# Antibody mutations against a Methyloversatilis HMA domain-containing protein

The target was an HMA domain-containing protein from Methyloversatilis.

Target sequence: MNGPLPADVSGGTAETVVHSRIRIVGLNCPKCVVGLQATLEALPGVRQVAIHVEHGDVDVEHLQACDRERLFDAIEQAGYDAV

Starting antibody Fv, with heavy chain (HC) and light chain (LC) each numbered sequentially: VH: QVQLPESGPRLVKPSETLSLTCSVSGESISSSGVFWTWIRQHPGKGLEWIGNIFGGIGTNYSPSLKTRLTISIDTSKNQFYLRLNSATAADTAVYYCARDPPGNPDSYRDEDQTPVWGQGTTVTVSS VL: DIVMTQSPLSLPVTPGEPASISCRSSQSLLYTNGYNYLDWYLQKPGQSPQLLIYLASNRASGVPDRFSGSGSGTYFTLKISRVEAEDVGVYYCMQEVQIPDTFGQGTKVEIK

All structures and outcomes described here were predicted by a model, and none was measured in an experiment.

1. HC F35G, in CDR-H1, was predicted to destabilize the complex relative to the starting design. HC Phe35 had rested against Lys31 and Gly35 on a target helix, and glycine made no lasting contact in its place. HC Pro102 also came away from target Lys31, and HC Asp106 lost its hydrogen bond to target Asn28. A helical glycine leaves a flat spot that suits an aromatic ring, and this ring may also have supported CDR-H3. The mutation was not kept.

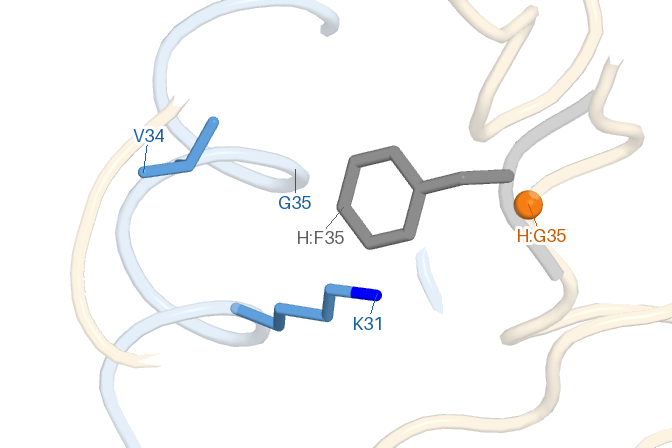
HC F35G near target Lys31, Val34 and Gly35, with the old side chain in gray, the new one in orange and target residues in blue. Throughout, dashed lines are the polar contacts of just the one model drawn; the description keeps to bonds found in a majority of the models.

2. HC I57F in CDR-H2, together with HC N104G in CDR-H3, came out behind the starting design in the prediction. HC Ile57 had fitted against target Thr39, Ala42 and Leu43, whereas phenylalanine only grazed Ala42. HC Asn104 had lain against target Cys32, and glycine just brushed Cys29. The salt bridge from LC Asp101 to target Lys31 disappeared as well. Both positions lost packing, so the cost could not be assigned to either alone.

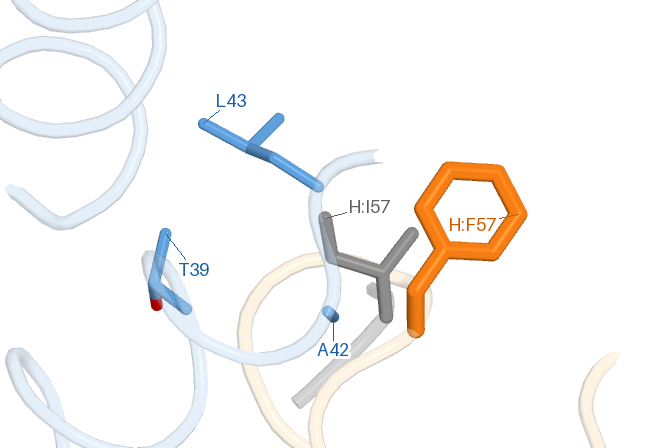
HC I57F beside target Thr39, Ala42 and Leu43.

3. LC Y37R, in CDR-L1, was predicted to be severely damaging. LC Tyr37 had covered target Cys29 and Pro30, where a loop runs into a helix. With arginine, the model could not place the antibody reliably, so there were no new contacts to read. A flexible cation is probably a poor substitute for a ring against proline, especially with the positive charge of target Lys31 nearby.

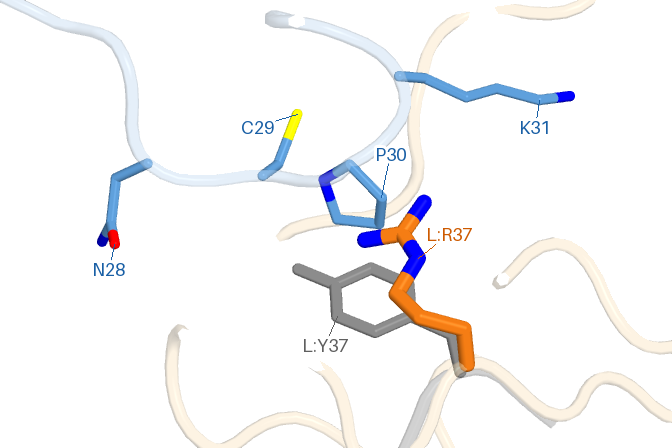
LC Y37R, overlaid on the earlier design's pose, with target Asn28, Cys29, Pro30 and Lys31.

4. For LC Y31I, also in CDR-L1, the predicted effect was negative. LC Tyr31 had shared the target's Cys29 and Pro30 with LC Tyr37, while isoleucine held on to Pro30 only. Being hydrophobic was apparently not enough, and the shorter, branched side chain seemed to lack the reach and flat face of the ring.

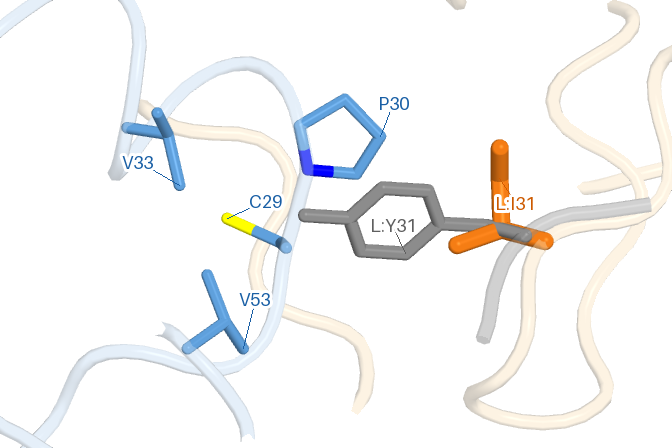
LC Y31I among target Cys29, Pro30, Val33 and Val53.

5. LC Y31F was predicted to be tolerated, finishing about level with the starting design. Phenylalanine sat against target Cys29 and Pro30 just as tyrosine had. This suggested that the ring did the work and the hydroxyl added little. With no gain, the starting design remained the best design so far.

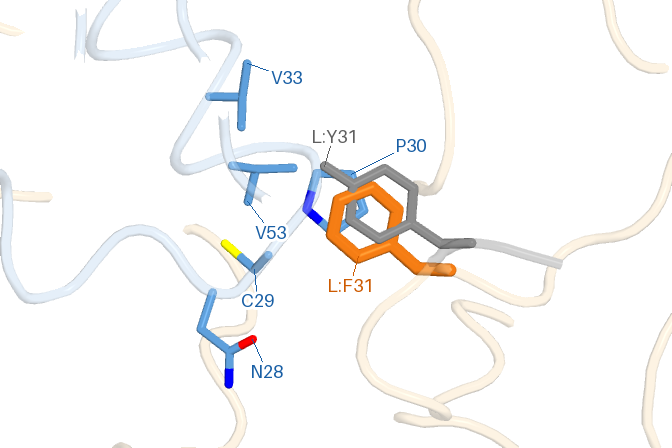
LC Y31F with target Asn28, Cys29, Pro30, Val33 and Val53.

6. The design combining HC F54Y and HC G55F, adjacent in CDR-H2, was predicted to bind far more weakly. HC Phe54 had lain against target Gly35 and Ala78, and HC Gly55 had been in glancing contact with target Thr39. No trustworthy binding mode emerged for the mutant. Such small target residues allow a close approach, so an added hydroxyl, an added ring or both may have crowded the site.

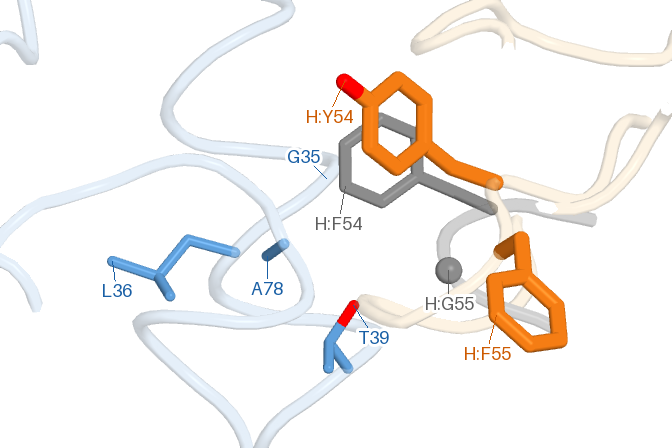
HC F54Y and HC G55F, superimposed on the earlier design's pose, near target Gly35, Leu36, Thr39 and Ala78.

7. LC Y31L fell far behind the starting design in the prediction. The tyrosine ring that had met target Cys29 and Pro30 was gone, and the model settled on no convincing arrangement of the complex. Like isoleucine, leucine pointed to a preference for an aromatic residue here. The contacts did not explain why it fared so much worse than its isomer.

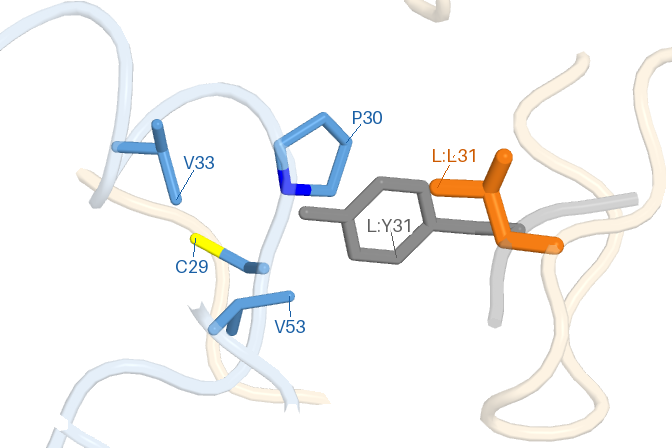
LC Y31L, placed on the earlier design's pose, with target Cys29, Pro30, Val33 and Val53.

8. In CDR-L3, LC E96W was predicted to destabilize the complex. LC Glu96 had formed a salt bridge with target Lys31, as had HC Asp100 and LC Asp101. Tryptophan still lay against the lysine but could not pair with its charge, and HC Pro102 lost its contact with that residue. Nonpolar packing apparently did not make up for the missing carboxylate.

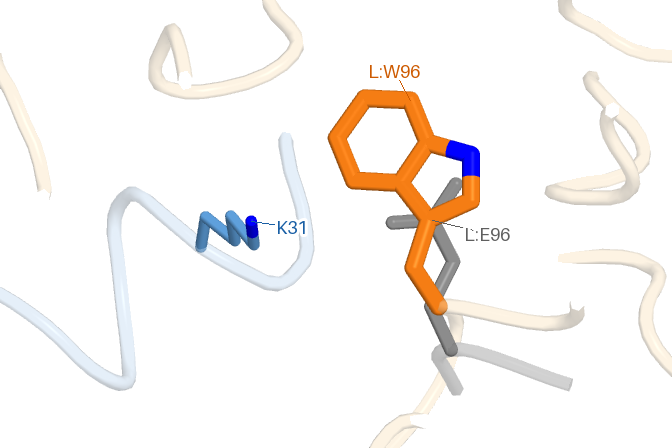
LC E96W next to target Lys31.

9. The predicted effect of HC G58V in CDR-H2 with HC N104H in CDR-H3 was strongly negative. HC Gly58 had skimmed target Ala38, Thr39 and Ala42, and HC Asn104 had rested on target Cys32. The mutant's position on the target was too uncertain to interpret. Valine may have crowded the helix or strained a turn that needed glycine, and histidine may have fitted poorly, but this design could not separate the two.

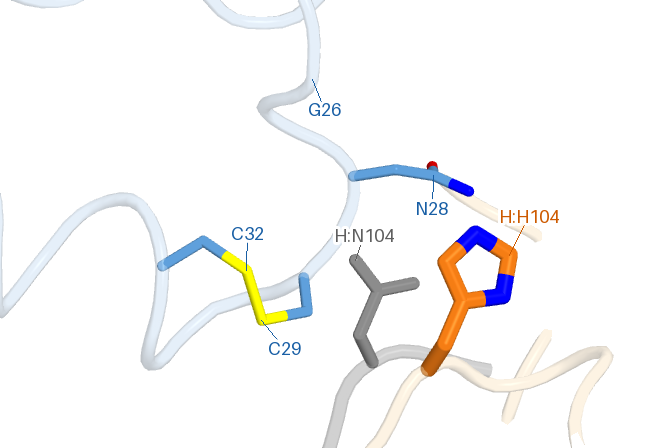
HC N104H, overlaid on the earlier design's pose, near target Gly26, Asn28, Cys29 and Cys32.

10. With HC S32W in CDR-H1, the antibody was predicted to bind more weakly. HC Ser32 had only just reached target Gln77 and Ala78, at the end of a helix, and tryptophan made fuller contact with both. The contacts therefore did not account for the loss, and extra packing was no guarantee of a better design. The starting sequence was still the best design so far.

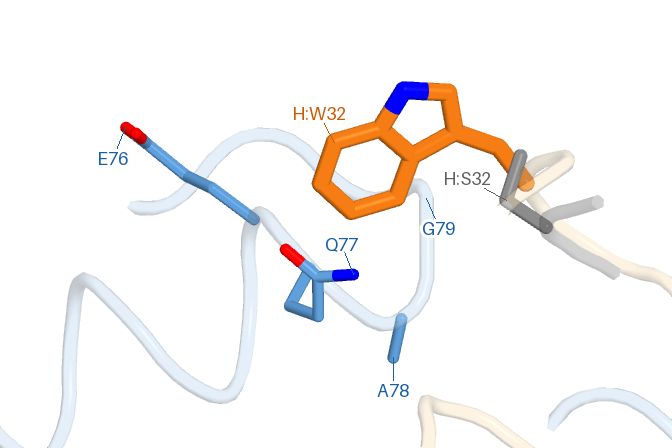
HC S32W beside target Glu76, Gln77, Ala78 and Gly79.

11. LC Y31W, in CDR-L1, was predicted to stabilize the complex. Tryptophan kept the tyrosine's contacts with target Cys29 and Pro30 and extended to Asn28, Val33 and Val53. HC Asn104 also gained packing against target Asn28. The broader indole seemed to cover a largely nonpolar patch that the smaller rings had only partly used, which agreed with the poor showing of isoleucine and leucine. This became the best design so far, and later mutations were made on it.

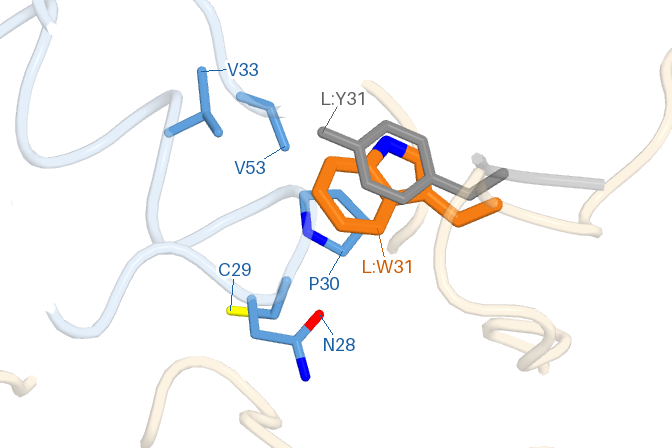
LC Y31W with target Asn28, Cys29, Pro30, Val33 and Val53.

12. HC P102D in CDR-H3, paired with LC W31I, came out behind the best design so far in the prediction. The aspartate traded proline's packing on target Lys31 for a hydrogen bond to target Tyr80, and LC Glu96 gained packing on the lysine. Isoleucine retained only Pro30 from the tryptophan's patch, while HC Asn104 drew away from target Asn28 and Cys29. Since isoleucine had already done poorly in design 4, it was a likely contributor, and the aspartate's own effect remained unknown.

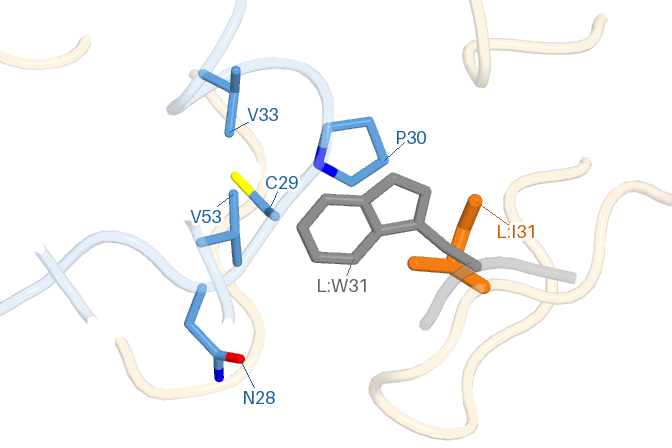
LC W31I near target Asn28, Cys29, Pro30, Val33 and Val53.

13. HC G103L, in CDR-H3, left the prediction essentially unchanged. Glycine and leucine alike made only marginal contact with target Cys29, although HC Phe35 picked up a contact with target Val34. The position seemed to have room for a larger side chain but little for it to grip. The leucine was not carried forward.

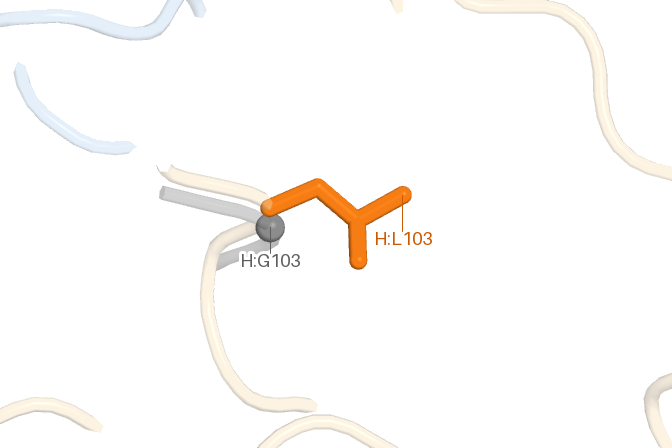
HC G103L, with no target residue close enough to be drawn.

14. Combining HC P102R in CDR-H3 with LC Y37K in CDR-L1 was predicted to be highly damaging. HC Pro102 had rested on target Lys31, and LC Tyr37 on target Cys29 and Pro30. The model found no dependable placement for the mutant. Both mutations put positive charge near the target's lysine, so repulsion was plausible, as was the cost of losing the ring. The result echoed design 3, though neither mutation was tested alone.

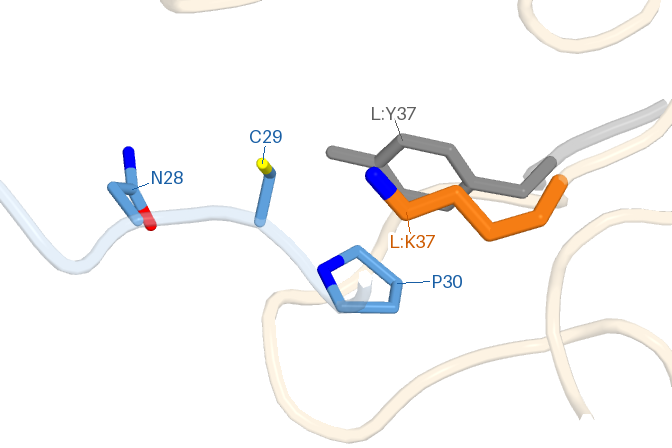
LC Y37K, superimposed on the earlier design's pose, with target Asn28, Cys29 and Pro30.

15. HC G55A in CDR-H2 and HC N104D in CDR-H3 were together predicted to be advantageous. Where glycine had grazed target Thr39, alanine nestled against target Gln77 and Ala78. HC Asn104 had hydrogen-bonded to the backbone of target Gly26 and packed against Asn28, Cys29 and Cys32, whereas aspartate only brushed Gly26, Asn28 and Cys29. The methyl group may have filled a small gap, or the extra negative charge may have suited the surroundings of target Lys31, but neither could be credited alone. Both mutations joined LC Y31W in the new best design so far.

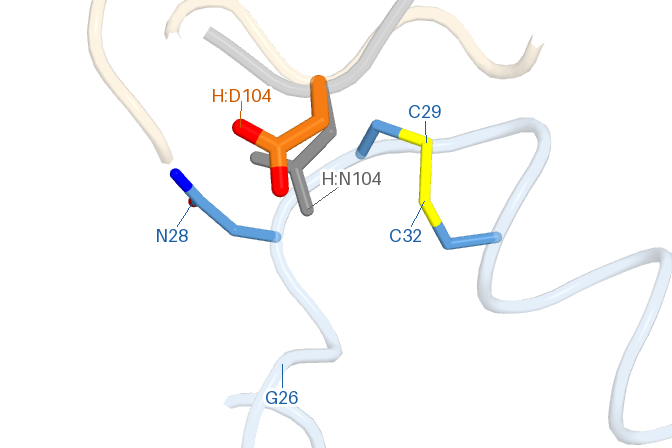
HC N104D near target Gly26, Asn28, Cys29 and Cys32.

16. The design with HC I57N in CDR-H2 and HC D104H in CDR-H3 was predicted to bind much more weakly than the best design so far. HC Ile57 had packed against target Thr39 and Ala42, but the polar asparagine scarcely reached Ala42. Histidine replaced the aspartate's light contacts with packing on target Cys32 and removed a negative charge. Isoleucine at HC 57 had now been replaced twice, and histidine introduced at HC 104 twice, always in losing designs but never in isolation.

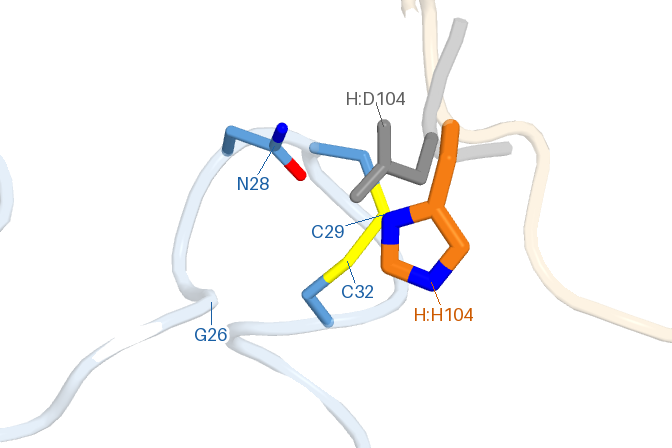
HC D104H with target Gly26, Asn28, Cys29 and Cys32.

The best design overall was design 15, carrying LC Y31W, HC G55A and HC N104D. It came out ahead of the starting antibody in the prediction, and its modelled interface was of moderate confidence.

Final sequence: VH: QVQLPESGPRLVKPSETLSLTCSVSGESISSSGVFWTWIRQHPGKGLEWIGNIFAGIGTNYSPSLKTRLTISIDTSKNQFYLRLNSATAADTAVYYCARDPPGDPDSYRDEDQTPVWGQGTTVTVSS VL: DIVMTQSPLSLPVTPGEPASISCRSSQSLLWTNGYNYLDWYLQKPGQSPQLLIYLASNRASGVPDRFSGSGSGTYFTLKISRVEAEDVGVYYCMQEVQIPDTFGQGTKVEIK

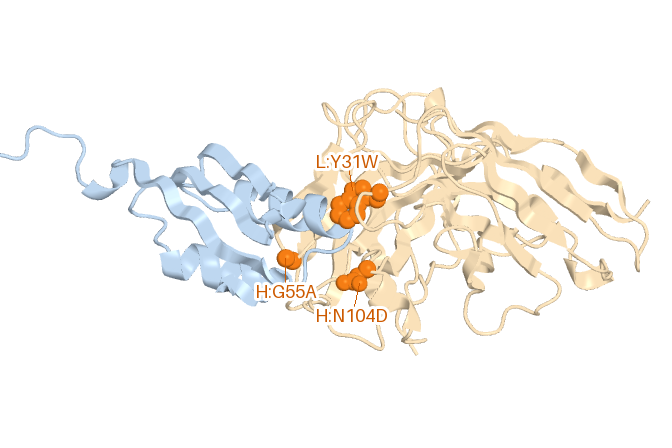
The whole final complex, with the target in pale blue, the antibody in pale orange and the side chains that differ from the start as orange spheres.

Against this target, the predictions favored aromatic cover around its Cys29 and Pro30, with tyrosine at LC 37 and tryptophan at LC 31, the latter also reaching target Val33 and Val53. They favored acidic partners for target Lys31, supplied by HC Asp100, LC Glu96 and LC Asp101. Along the same helix, the best design kept nonpolar side chains: HC Pro102 on target Cys32, LC Ile99 on Val34, HC Phe35 on Lys31 and Gly35, HC Phe54 on Gly35 and Ala78, and HC Ile57 on Thr39 and Ala42. Target Ala78 also formed a backbone hydrogen bond with HC Gly33 and met the small HC Ala55, which was favored as a pair with HC Asp104.

The predictions disfavored aliphatic residues at LC 31, positive charge at LC 37, loss of the ring at HC 35, and tryptophan at LC 96 or HC 32. On the weaker evidence of paired mutations, they also argued against bulk at HC 55 or HC 58, replacing HC Ile57, and histidine at HC 104.